# Nanobody substitutions against (R)-specific enoyl-CoA hydratase

The target is a bacterial (R)-specific enoyl-CoA hydratase.

Target sequence: MNKNLSRFDALRIDDSASVTRSFDRQALRDWCQLAHIAAEWPEVPEPLIAGLFSYLLGEELPGHGTNYLKQHMQFHAPAQVDEPLTATVTVTRLRDDKALVNLETRCTGAGGRLICEGDALVLFQC

Starting nanobody, numbered sequentially along the chain: QVQLQESGGGLVQAGGSLRLSCAASGSTRSIINMGWYRQAPGKQREFVAISHGGDAEYAGSVKGRFTISRDNAKNTVYLQMNSLEPEDTAVYYCNVLTPKDAYWGQGTQVTVSA

Structure prediction before any mutation:
Amino acid sequence: MNKNLSRFDALRIDDSASVTRSFDRQALRDWCQLAHIAAEWPEVPEPLIAGLFSYLLGEELPGHGTNYLKQHMQFHAPAQVDEPLTATVTVTRLRDDKALVNLETRCTGAGGRLICEGDALVLFQC
Amino acid sequence: QVQLQESGGGLVQAGGSLRLSCAASGSTRSIINMGWYRQAPGKQREFVAISHGGDAEYAGSVKGRFTISRDNAKNTVYLQMNSLEPEDTAVYYCNVLTPKDAYWGQGTQVTVSA
């Protein structure tokens, strides 16, 4: 029997990937213009934070070939302009027969203060 | 559990340099990033620098003067502080982030005299 190792087979429970980014005033202005919002305050829009998880899932873990199926996020605190935000995704369940990956998602701000937490279900057929 | 040991603080004249160190021990294999924060008398604790992977982020007030670096084999983060000013006087705290928790050191005093 010939077994081919896939990128899915390399995944392990508790594998994680993370990124640290800050959003400056220009990034917030750009987002407001795109979304047609006139608001001017220092809080980072939730979609920009969600974008960090999308980056991680699509580029890092599981990476290219990942399709988002479900996402749940709960926001606990606002993120501030110029605050260092760390987004982390962690594999919590693998179903190789269906190519499904469950991940926990979490974003923390300065000093580790909790910004949001949640989970994702993705399809990874690679 | 992660334990942090800071060192390198002290008294220095304006224009001088110091290098802070923070060594992490215990359950260190899941460390995401390591960084530095500071708290001056009468002020809130503020971000200074953070090292994540091969990248670094700095507060605007220290950019160009401070450099963070990390030795992953020793689980140690360094803060090279150059061109120090009296306004840099503060207790400097090491911070370590893991997927489940954040850890703080007890702080090291940096005093910059005119």

All structures and outcomes here are computed predictions, with no experimental confirmation.

## I32A and N95K

Given I32A and N95K, the binder is predicted to bind the target far worse. Originally, I32 in CDR1 rests on target T88, and N95 in CDR3 lies against target G111. The mutant cannot be placed reliably. A lost nonpolar contact or a long, charged lysine crowding the target loop could be responsible. The starting design stays.

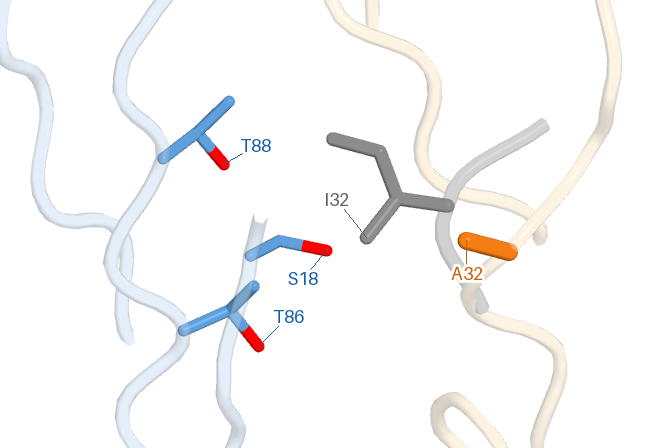
I32A laid onto the earlier pose, with the old side chain gray, the new one orange, and target S18, T86 and T88 blue. Here and below, any dashes link polar atoms that lie close in one sampled model; the text goes by what most predictions agree on, which may be fewer bonds.

## L97D and P99S

Together, L97D and P99S in CDR3 are expected to impair binding severely. Beforehand, L97 contacts target T86 and P99 grazes target T90 and R106; afterward, no dependable binding mode emerges. Burying a charged aspartate may be costly, but its effect cannot be separated from the serine's. Neither is kept.

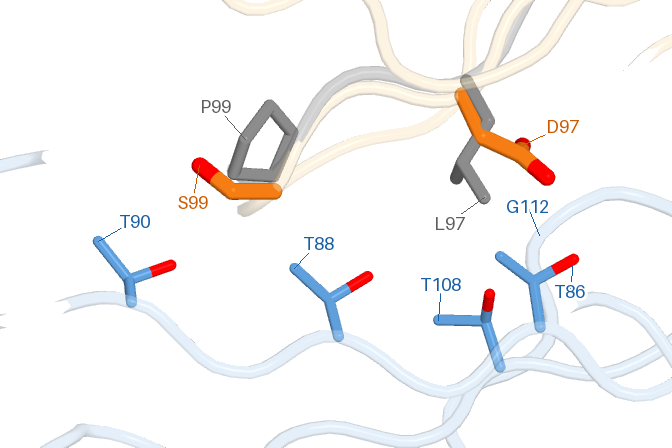
L97D and P99S with target T86, T88, T90, T108 and G112.

## P99Y

Following P99Y, the modelled complex shows improved binding. Where proline only skims the target, tyrosine hydrogen-bonds to target S16 and lies against S16 and T88, so its reach and hydroxyl seem to suit these small polar residues. Binder H52 and E57 gain hydrogen bonds to target T20 and S22, respectively, while binder I32 eases off target T88. P99Y is carried forward.

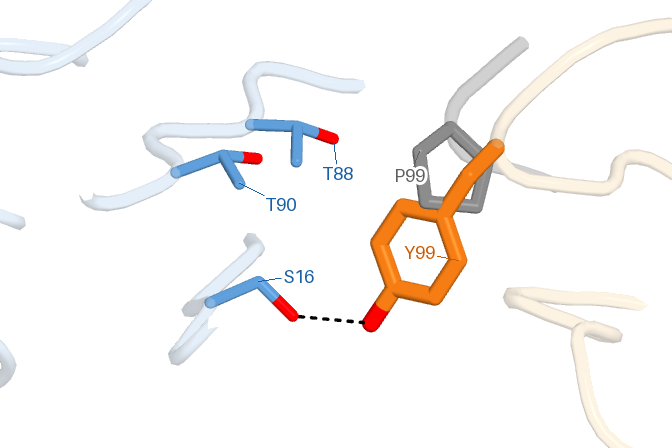
P99Y with target S16, T88 and T90.

## H52N

Once H52N is introduced in CDR2, the nanobody is predicted to be a weaker binder. Histidine covers target strand residues S18, V19 and T20 and hydrogen-bonds to S18 and T20. Asparagine bonds only to S18, suggesting that the ring's coverage matters. New contacts elsewhere, including a salt bridge from binder D55 to target R21, do not compensate. H52 stays.

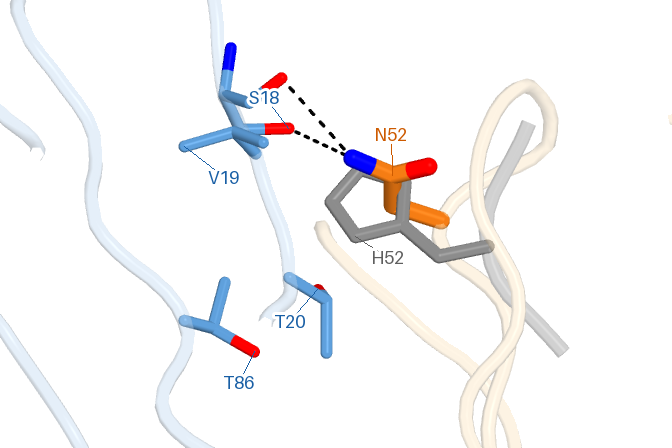
H52N with target S18, V19, T20 and T86.

## L97V

In terms of predicted binding, L97V is a large step backward from the best design so far. Leucine sits against target T86, whereas the mutant has no trustworthy placement. The shorter valine may fail to supply a contact that this version of the interface needs. L97 stays.

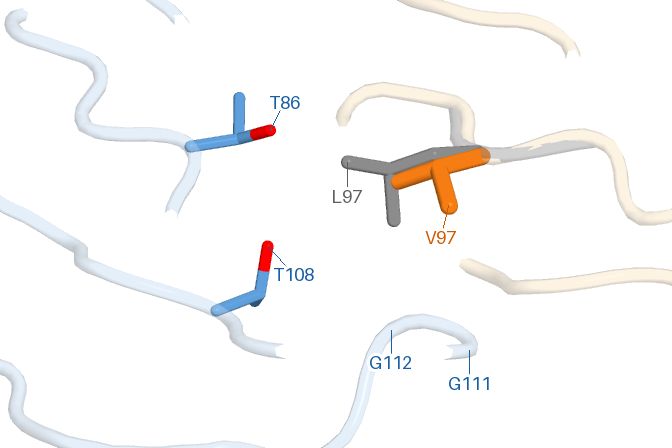
L97V with target T86, T108, G111 and G112.

## K100Y

If the binder is given K100Y in CDR3, it is expected to bind about as well as before. Neither lysine nor tyrosine makes a lasting target contact here. A salt bridge appears between binder D55 and target R21 without evident benefit, and the substitution is set aside.

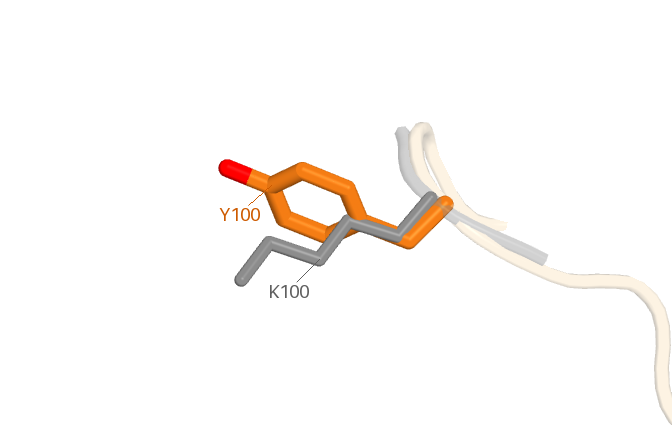
K100Y, with no target residue close enough to be drawn.

## I50V

I50V in CDR2 is predicted to impair binding greatly. Both side chains only brush target T20 and P84. Binder H52 loses a hydrogen bond to target T20, but the contacts do not fully explain so large a drop. I50 stays.

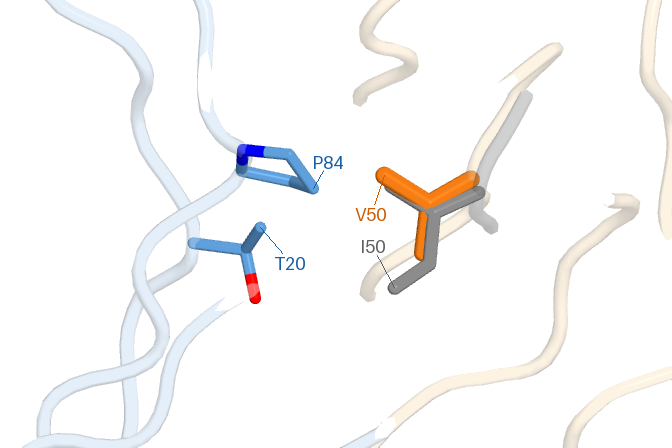
I50V with target T20 and P84.

## N95R and L97F

Following N95R and L97F, computed binding is badly impaired. The original residues meet target G111 and T86, respectively, while the mutant finds no convincing fit. Both replacements are bulkier and may crowd the target around its G111 loop. Both are dropped.

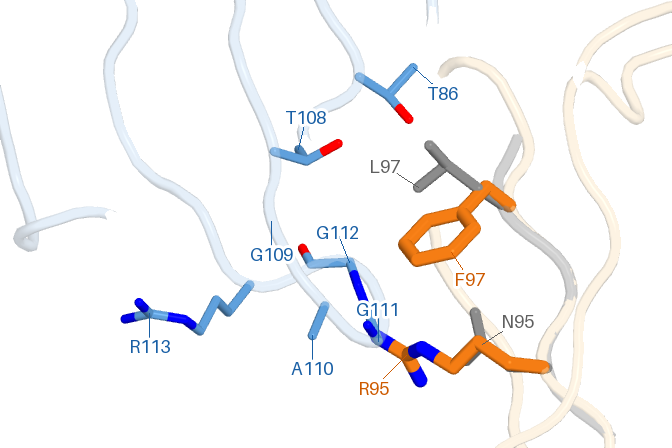
N95R and L97F laid onto the earlier pose, with target T86 and T108 through R113.

## H52R and L97W

Once H52R and L97W are introduced, the nanobody is expected to be a much weaker binder. They replace the histidine lying along target S18 to T20 and the leucine at target T86. Excess bulk is a plausible cause, though the mutant's position is too uncertain to show new contacts. The best design so far still carries only P99Y.

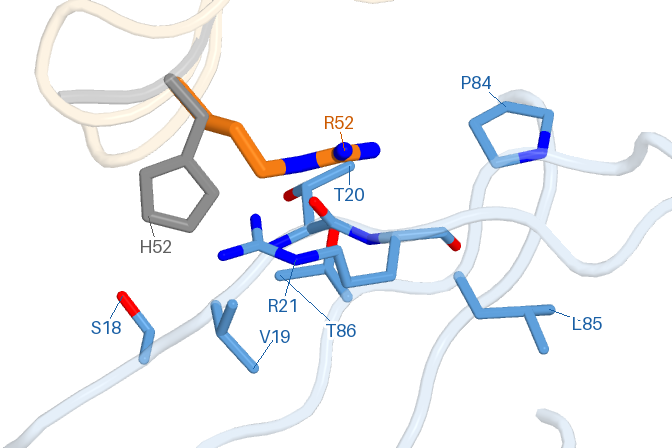
H52R laid onto the earlier pose, with target S18 through R21 and P84 through T86.

## Y99M and K100Y

In terms of predicted binding, Y99M with K100Y is an improvement over the best design so far. Methionine gives up the tyrosine's contacts with target S16 but stays against target T88, and a backbone hydrogen bond links it to target R106. Unlike the unengaged lysine, binder Y100 lies against target E104 and R106 and hydrogen-bonds to E104.

Tyrosine suits such a site, offering a ring for the long side chains and a hydroxyl for the carboxylate. Since K100Y alone changes little, M99 may let the loop bring it within reach. Both substitutions are carried forward.

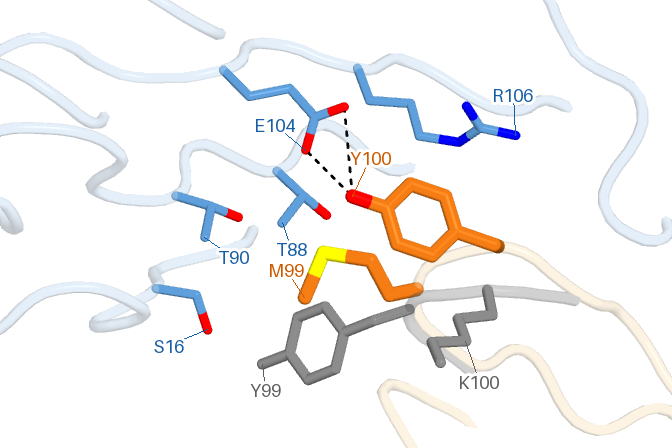
Y99M and K100Y with target S16, T88, T90, E104 and R106.

## L97V alongside M99 and Y100

If this binder is given L97V, it is predicted to bind worse. The side chain's contact shifts from target T86 to G112, and binder N33 and H52 both lose hydrogen bonds to target T20. Those losses may outweigh a new salt bridge from binder D55 to target R21. L97 stays.

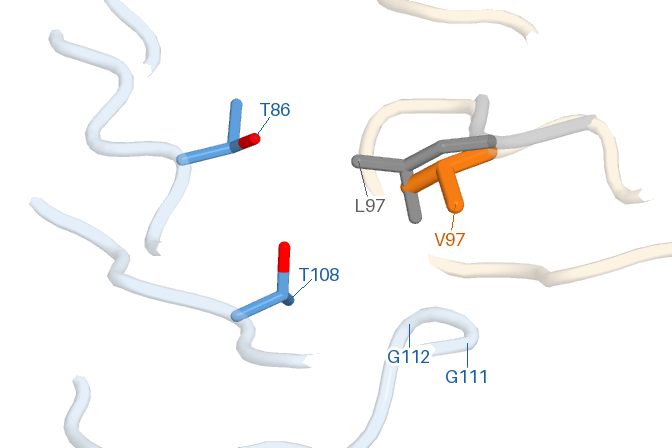
L97V with target T86, T108, G111 and G112.

## L97Y

L97Y is expected to impair binding sharply. Leucine fits against target T86, but with tyrosine no reliable complex forms in the prediction. This lone substitution suggests that a large aromatic group is too bulky here, consistent with the mutants containing L97F and L97W. It is discarded.

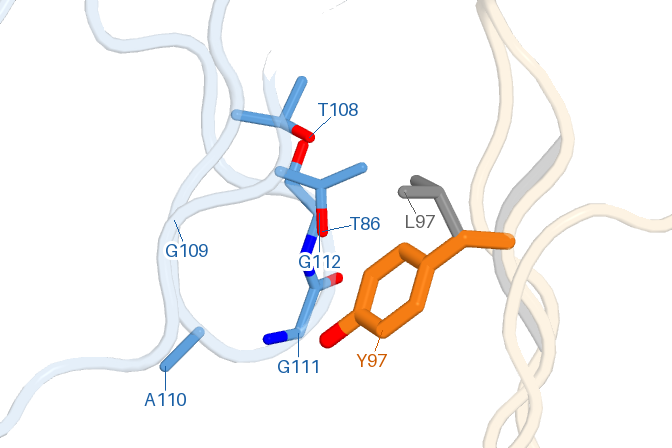
L97Y laid onto the earlier pose, with target T86 and T108 through G112.

## I50V alongside M99 and Y100

Following I50V in this background, the modelled complex shows greatly impaired binding. As before, either residue makes only glancing contact with target T20 and P84, and binder H52 loses a hydrogen bond to T20. The size of the effect remains unexplained, and I50 stays.

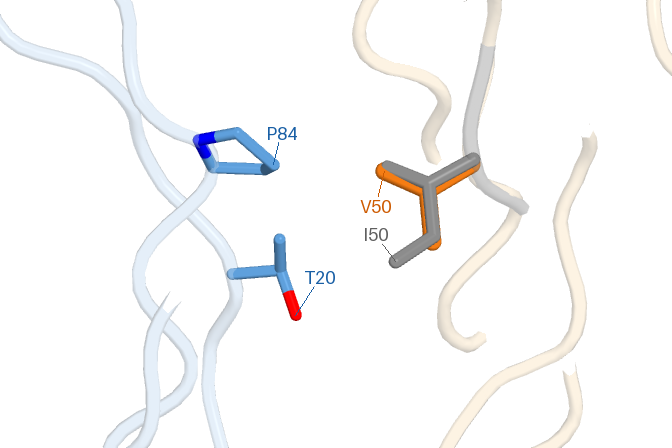
I50V with target T20 and P84.

## I32L, E57Q, L97Y and Y100F

Once I32L, E57Q, L97Y and Y100F are introduced, the nanobody is predicted to be a far weaker binder. Beforehand, I32 skims target S18, T86 and T88, L97 meets T86, and binder E57 and Y100 hydrogen-bond to target S22 and E104. The mutant has no credible placement. L97Y is very damaging alone and could suffice, so little can be inferred about the others. None is kept.

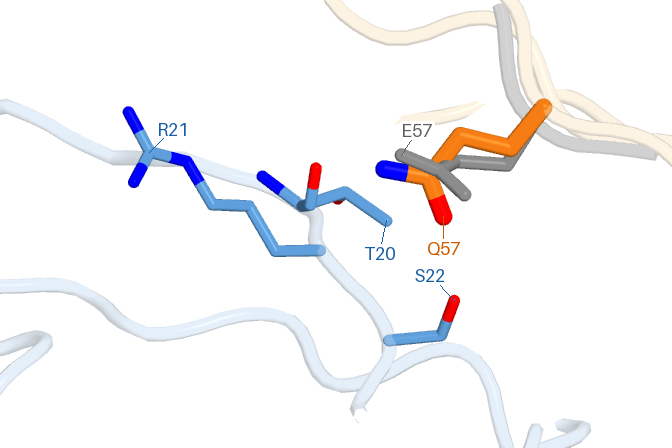
E57Q laid onto the earlier pose, with target T20, R21 and S22.

## N33V, I50V, E57L and L97V

In terms of computed binding, the combination of N33V, I50V, E57L and L97V improves on the best design so far. In CDR1, V33 trades hydrogen bonds to target T20 and T86 for nonpolar contact with T86. In CDR2, L57 gives up a hydrogen bond to target S22 and spreads over target T20, R21 and P84, while binder V50 settles more closely against P84. Binder V97 meets target G112 instead of T86.

Binder H52 again loses a hydrogen bond to target T20, so that bond is not essential. I50V and L97V are each unfavorable alone, which suggests that their new hydrophobic neighbors permit a different fit. No single substitution can take the credit, and all four are carried forward.

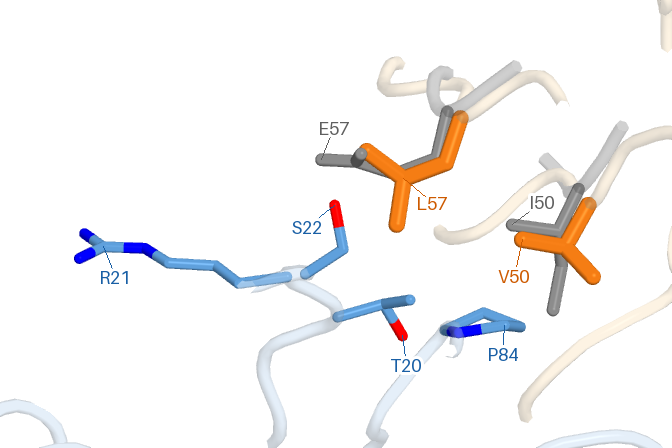
E57L and I50V with target T20, R21, S22 and P84.

## V97H

If the binder is given V97H, it is expected to bind much as before. Histidine rests against target G112 just as valine does, so this background appears to tolerate a modest polar ring. V97 stays.

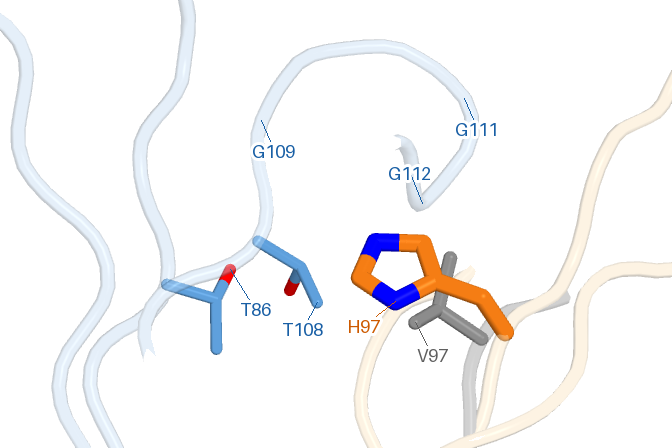
V97H with target T86, T108, G109, G111 and G112.

## I32K, V33I, V50G and Y100G

Together, I32K, V33I, V50G and Y100G are predicted to impair binding severely. Binder I32 is only marginally engaged, but V33 contacts target T86, V50 target P84, and Y100 target E104 and R106. The mutant cannot be positioned with certainty. The glycines remove contacting side chains and add flexibility, a plausible but unisolated cause. None is kept.

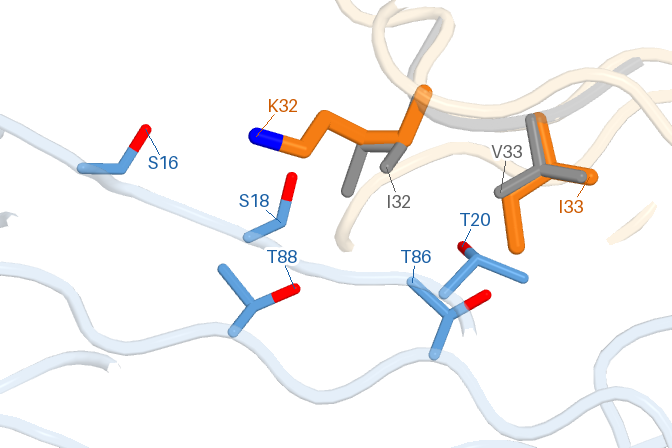
V33I and I32K laid onto the earlier pose, with target S16, S18, T20, T86 and T88.

## L57R and A102L

Following L57R and A102L, modelled binding is greatly impaired. Beforehand, L57 covers target T20, R21 and P84, and A102 in CDR3 just reaches target G111 and G112. The mutant's binding mode is unresolved. Arginine may be repelled by target R21, or leucine may crowd the glycines. Both are dropped.

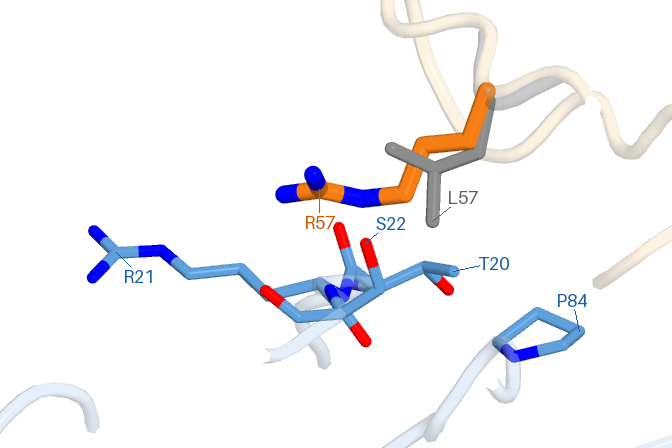
L57R laid onto the earlier pose, with target T20, R21, S22 and P84.

## The final design

The best design overall carries N33V, I50V, E57L, L97V, P99M and K100Y. It is predicted to bind far better than the starting nanobody, with a confidently modelled interface.

Final sequence: QVQLQESGGGLVQAGGSLRLSCAASGSTRSIIVMGWYRQAPGKQREFVAVSHGGDALYAGSVKGRFTISRDNAKNTVYLQMNSLEPEDTAVYYCNVVTMYDAYWGQGTQVTVSA

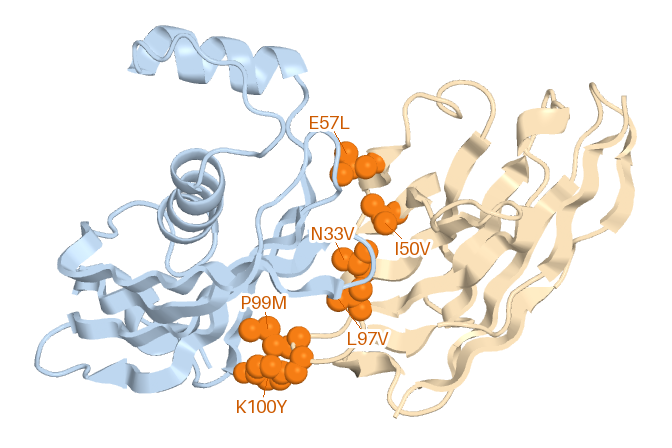
The whole final complex, with the target pale blue, the binder pale orange, and side chains that differ from the start as orange spheres.

## What this target wants from a binder

The predictions favor compact hydrophobic side chains on a surface rich in threonine, proline and glycine: binder V33 on target T86, V50 and L57 around target P84, and V97 on target G112, where histidine serves about equally. These are favored as a set, since valine at 50 or 97 is harmful when introduced alone.

Around that patch, they favor histidine at binder position 52, combining ring contact along target S18 to T20 with a hydrogen bond to S18. They also favor a flexible methionine at 99 paired with tyrosine at 100, together covering target T88, E104 and R106. Binder N95 and framework residues Y37 and W104 surround target G111, and framework F47 meets target P84, although these framework positions are untested.

The predictions argue against a large aromatic residue at binder position 97 and against asparagine at 52. With less certainty, because these occur only in combinations, they also disfavor long positive side chains at 52, 57 or 95, aspartate at 97, glycine at 50 or 100, and added bulk at 102.